# A nanobody against a helical face of a DUF7673 domain

The site on this DUF7673 domain-containing protein from Gammaproteobacteria poses a problem of mixed chemistry. Its helices expose valines and leucines alongside a histidine, with charged and polar groups nearby. A binder has to cover the nonpolar surface without stranding those groups away from both water and hydrogen-bonding partners.

Target sequence: MEIIINHRELAASTCIPESMKETLAVALQYCLKVAVSQDTSGARVVAQGLLSAYNGQRFQFNVSDLALLDAVLCENLLDVFRLRHLGREPHMLILNGGAVFEHLALVWGLEGQRGES

Starting nanobody: EVQLQASGGGLVQAGGSLRLSCAASRSINGILIDGWYRQAPGKQRELVASIIGNRMPGYPDSVKGRFAISRDNAENTVYLQMNSLKPEDTAVYYCNTIDDDFEEFWGQGTQVTVSS

All structures and binding effects described here come from computation, not experiment. Numbering runs sequentially along each chain rather than following an antibody scheme, and residues belong to the nanobody unless marked as the target's.

Initially, Y37 and S50 hydrogen-bond to target H103, with I33 and L47 packed against it. I52 lies on target V36, L104 and V107, and F102 on target I94 and V100. Each variant is compared with the reference, the best design up to that point.

## The CDR2 and CDR3 contacts

P57→T gives a better predicted binder and becomes the reference. Both residues only graze target V107, but I52 now packs on target H103 while Y37 stops doing so. Removing proline's backbone constraint may let CDR2 settle differently.

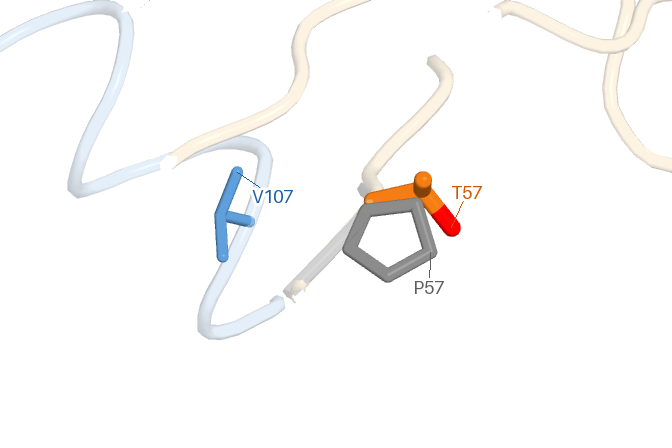
P57→T near target V107, with the old side chain gray, the new one orange and target residues blue. These views use one predicted model apiece and draw its polar contacts as dashes; only those that persist from model to model count as bonds in the text.

With D101→N, predicted binding is unchanged. Aspartate skims target I4 and L95, whereas the neutral amide packs on target I3. The charge appears to matter little, and D101 stays.

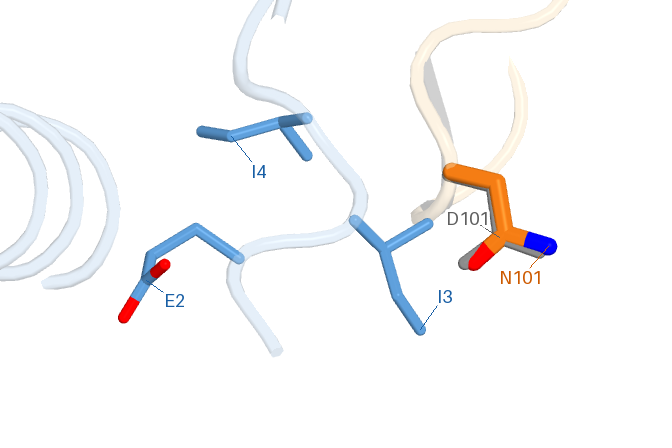
D101→N beside target E2, I3 and I4.

Combining D101→G and F102→G reduces predicted binding. Position 102 keeps its backbone hydrogen bond to target N96 but loses the ring that covered target I4, I94, L95 and V100. Uncovering that nonpolar patch is a likely cost, although two glycines may also loosen the loop.

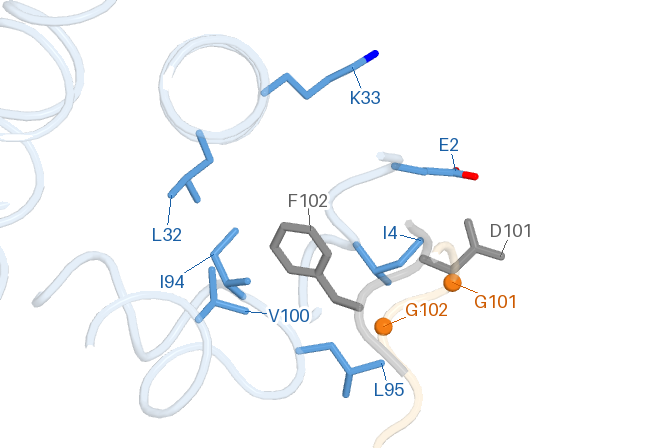
D101→G and F102→G with target I4, I94, L95 and V100.

S50→T with I52→Y makes a much poorer predicted binder. T50 still hydrogen-bonds to target H103 and adds packing on target L106 and V107. Y52 retains isoleucine's partners and gains a hydrogen bond to the backbone of target L104. These contacts do not explain the loss; crowding by one or both larger side chains is possible.

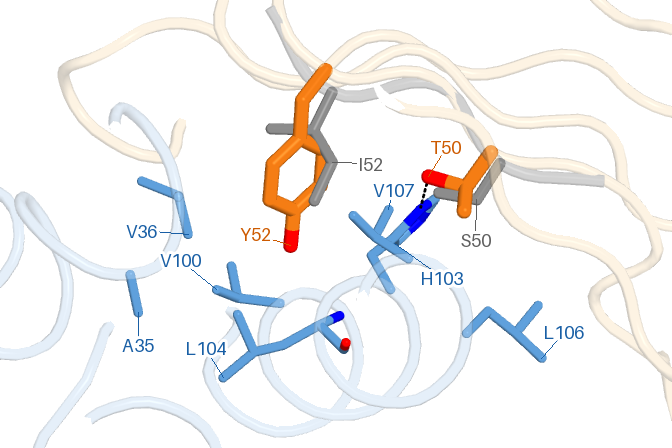
S50→T and I52→Y among target V36, H103, L104, L106 and V107.

R55→S leaves predicted binding unchanged. Arginine forms a salt bridge with target D39, while serine has no lasting contact. An exposed ion pair may gain little over the hydration of its separate charges.

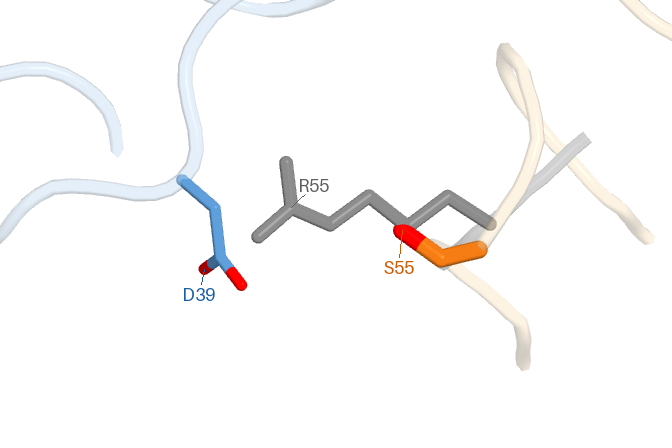
R55→S opposite target D39.

R55→P likewise makes no difference to predicted binding. The same bridge disappears, and elsewhere the nanobody's N96 gains a hydrogen bond to target H103. The bridge again seems dispensable, though the reference keeps R55.

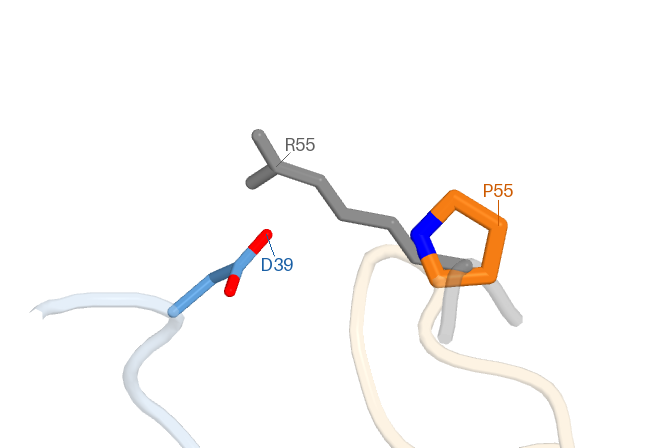
R55→P opposite target D39.

## Around the target's histidine helix

I52→Y together with I98→Y sharply reduces predicted binding. In the reference, I52 packs on target V36, H103, L104 and V107, and I98 lightly touches target A99, V100 and H103. The variant cannot be placed reliably on the target, so neither ring's contacts can be assessed.

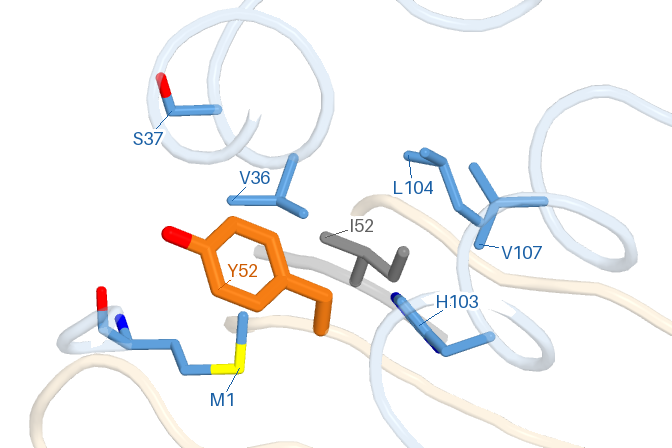
I52→Y with target V36, H103, L104 and V107.

For L32→F with T57→A, predicted binding is unchanged. Phenylalanine gives up leucine's packing on target V36, while alanine grazes target V107 as threonine does. Unless the effects cancel, neither that packing nor the threonine hydroxyl is essential.

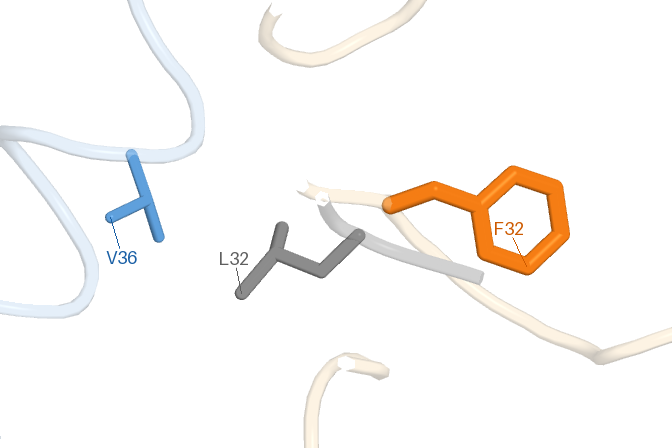
L32→F near target V36.

I98→Y alone yields a far poorer predicted binder. Isoleucine's light contact with target A99, V100 and H103 gives way to an uncertain binding arrangement. This replacement could account for the earlier double-tyrosine result, perhaps because there is little room for a ring beside the helix.

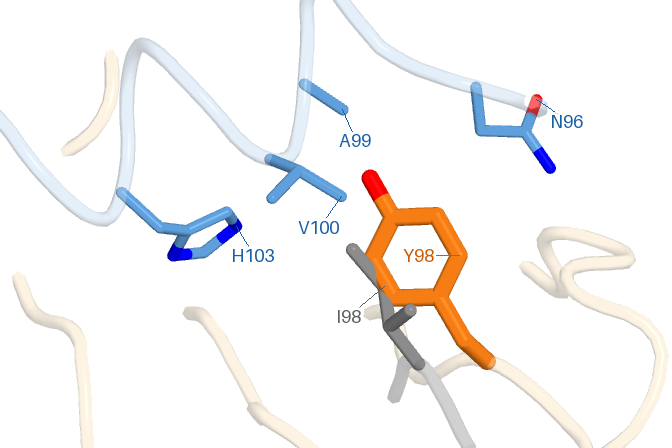
I98→Y overlaid on the reference complex near target A99, V100 and H103.

Predicted binding falls steeply with R55→T and Y59→V. The reference has R55 paired with target D39 and Y59 just reaching target L106; the variant has no dependable placement. Since position 55 tolerates serine and proline, suspicion falls on the loss of Y59, which may support the nanobody's own structure.

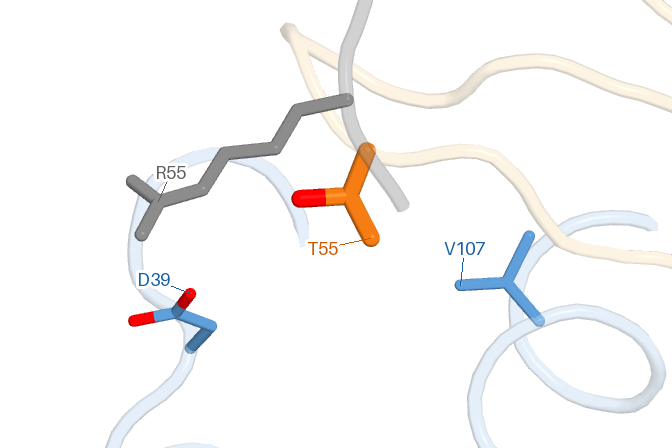
R55→T overlaid on the reference complex near target D39 and V107.

T57→P with N96→L is a poorer predicted binder. Both positions keep their faint contacts, with target V107 and H103 respectively, but I52 stops packing on target H103 and D100 loses a backbone hydrogen bond to target K33. Restoring proline undoes the earlier gain and may suffice to explain this, leaving leucine's effect unresolved.

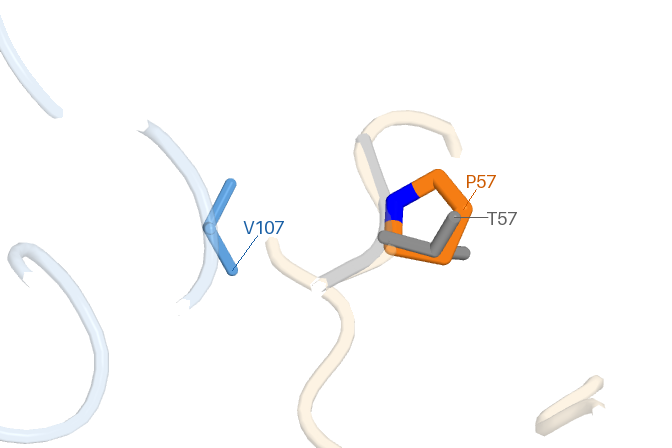
T57→P near target V107.

E103→K has no appreciable effect on predicted binding. Glutamate and lysine both merely brush target N96. Tolerance of a charge reversal suggests that this side chain mostly faces water.

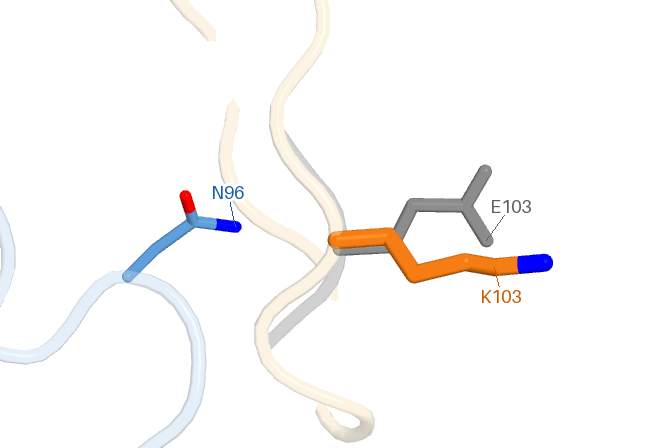
E103→K near target N96.

Pairing I33→L with D101→N reduces predicted binding. Leucine packs on target V100 and H103 just as isoleucine does, and position 101 remains marginal, but the backbone hydrogen bond from D100 to target K33 is lost. D101→N alone is neutral, so the altered branching at position 33 is the likelier cause.

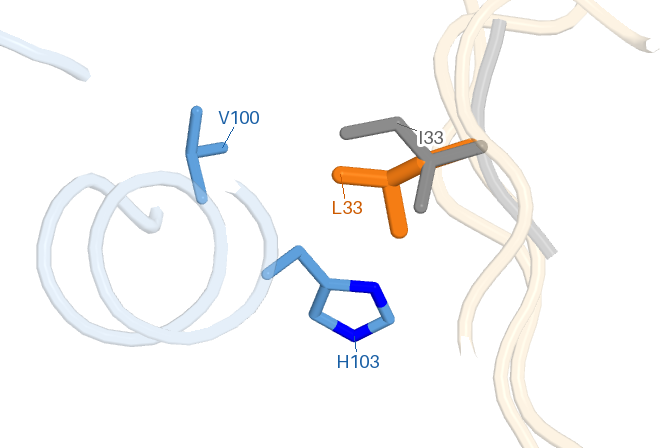
I33→L against target V100 and H103.

## The rim and the loops that reach it

L32→I with E104→Q improves predicted binding, and both replacements pass into the reference. Glutamine keeps glutamate's packing on target N96 and adds a hydrogen bond, plausibly because an amide can donate as well as accept. I32 has no steady contact, but neighboring I31 takes over target V36 and also reaches target S37, while I98 packs on target A99. The contributions of the two replacements cannot be separated.

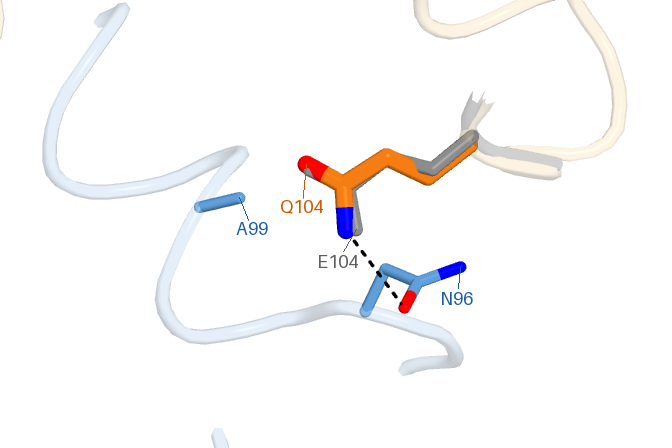
E104→Q beside target N96 and A99.

After M56→R, predicted binding is unchanged. Arginine preserves methionine's packing on target D39 and W108, reaches target V107 and forms a salt bridge with target D39, while I31 leaves target V36. As at position 55, an ion pair with this aspartate brings no evident net benefit.

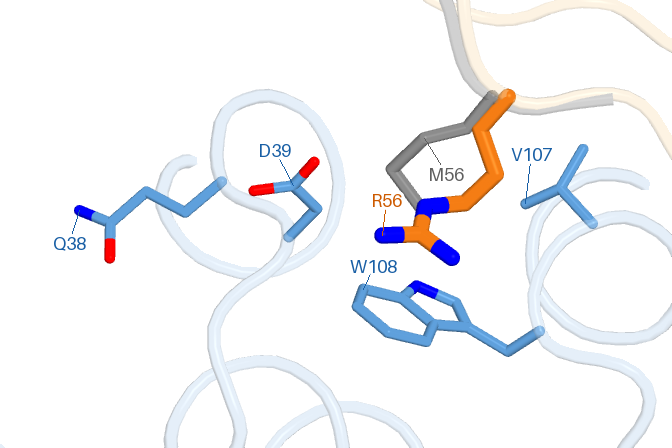
M56→R with target D39, V107 and W108.

I98→T plus D100→Y greatly reduces predicted binding. Threonine loses isoleucine's packing on target A99 and V100. Tyrosine rests against target K33 but lacks both the salt bridge and the backbone hydrogen bond made by D100. Either the nonpolar or the polar loss could be responsible.

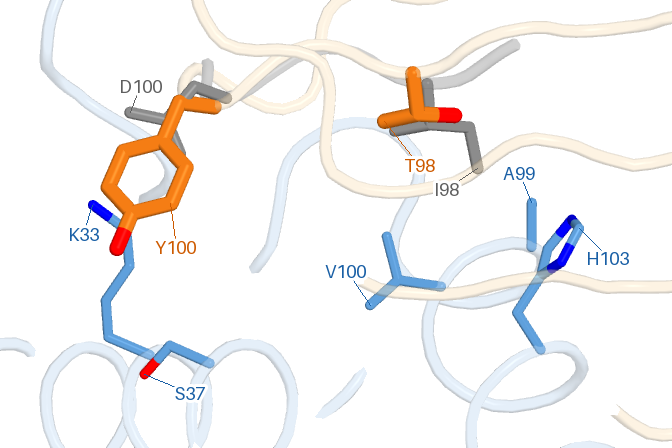
I98→T and D100→Y with target K33, A99 and V100.

F102→L produces a poorer predicted binder. Leucine keeps the backbone hydrogen bond to target N96 and the packing on target L95, but trades target I4, I94 and V100 for target M1 and I3. The D100 backbone bond to target K33 also goes. Hydrophobicity alone seems insufficient; the broad ring probably spans the patch and helps position CDR3.

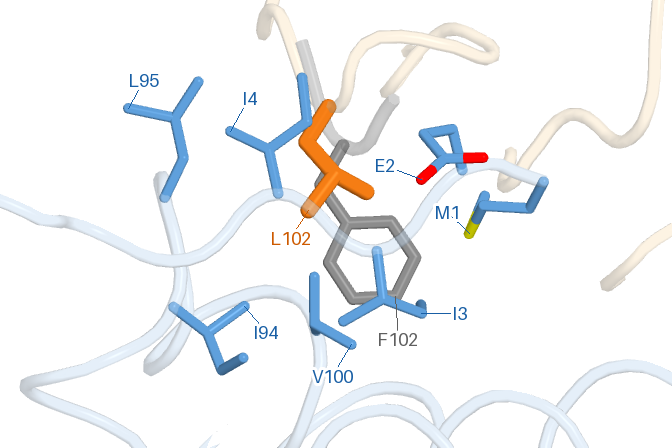
F102→L among target M1, I3, I4, I94, L95 and V100.

With Y59→H and I98→K, predicted binding is much reduced. No trustworthy placement emerges to compare with Y59 near target L106 and I98 on target A99 and V100. Placing a charge against that nonpolar surface could be costly, but the histidine may contribute too.

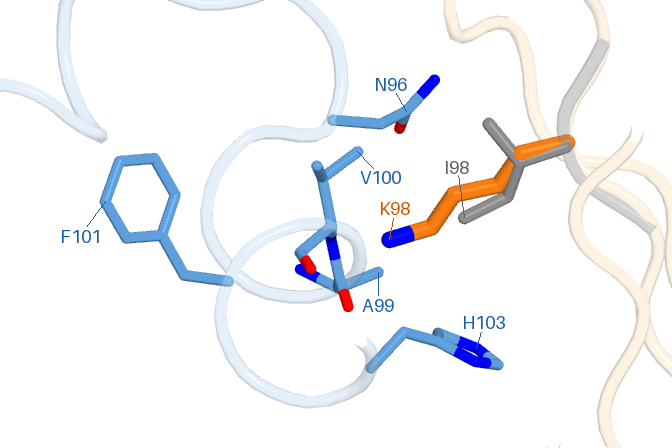
I98→K overlaid on the reference complex near target A99, V100 and H103.

D34→L with Y59→I is a far poorer predicted binder. The original residues only skirt target H103 and L106 respectively, and the variant's position on the target is uncertain. Such slight contacts do not explain the loss, which may instead reflect a disturbance within the nanobody.

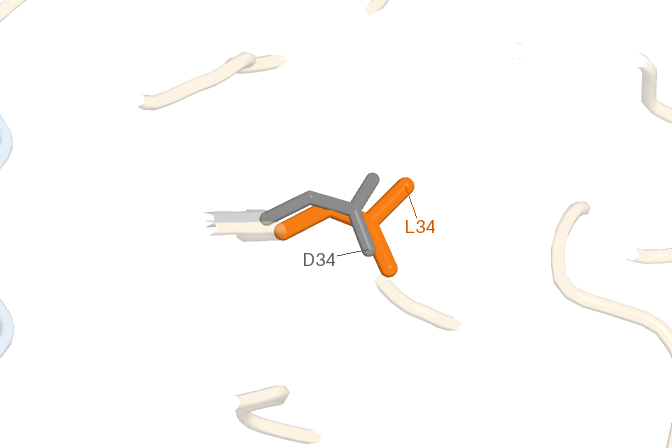
D34→L overlaid on the reference complex, with no target residue close enough to be drawn.

## The assembled interface

The best design carries L32→I, P57→T and E104→Q. It is a better predicted binder than the starting nanobody, with a confidently modelled interface.

Its sequence: EVQLQASGGGLVQAGGSLRLSCAASRSINGIIIDGWYRQAPGKQRELVASIIGNRMTGYPDSVKGRFAISRDNAENTVYLQMNSLKPEDTAVYYCNTIDDDFEQFWGQGTQVTVSS

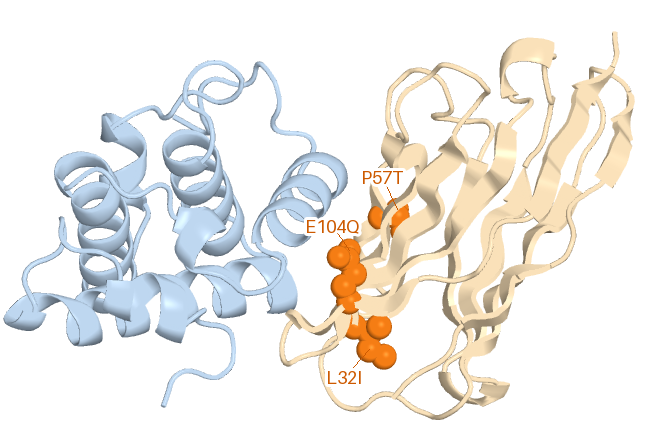
The whole complex, with the target pale blue, the nanobody pale orange and side chains that differ from the start shown as orange spheres.

The predictions favor a close fit around target H103, with hydrogen bonds from Y37, S50 and the nanobody's N96, and aliphatic packing from I33, L47 and I52. They favor isoleucine at 98 over target A99 and V100, and phenylalanine at 102 across target I4, I94, L95 and V100. At the rim, the preferred design pairs D100 with target K33, offers the Q104 amide to target N96 and lays I31 on target V36 and S37, although none of these features is tested alone. Threonine is preferred to proline at 57.

Changes of charge at 55, 56, 101 and 103 make little predicted difference. The replacements to avoid are tyrosine at 98, smaller side chains at 102 and, on the weaker evidence of paired changes, added bulk at 50 and 52, leucine at 33, polar residues at 98 and loss of Y59. On this surface, the predictions favor side chains of the appropriate shape over those that simply add contacts.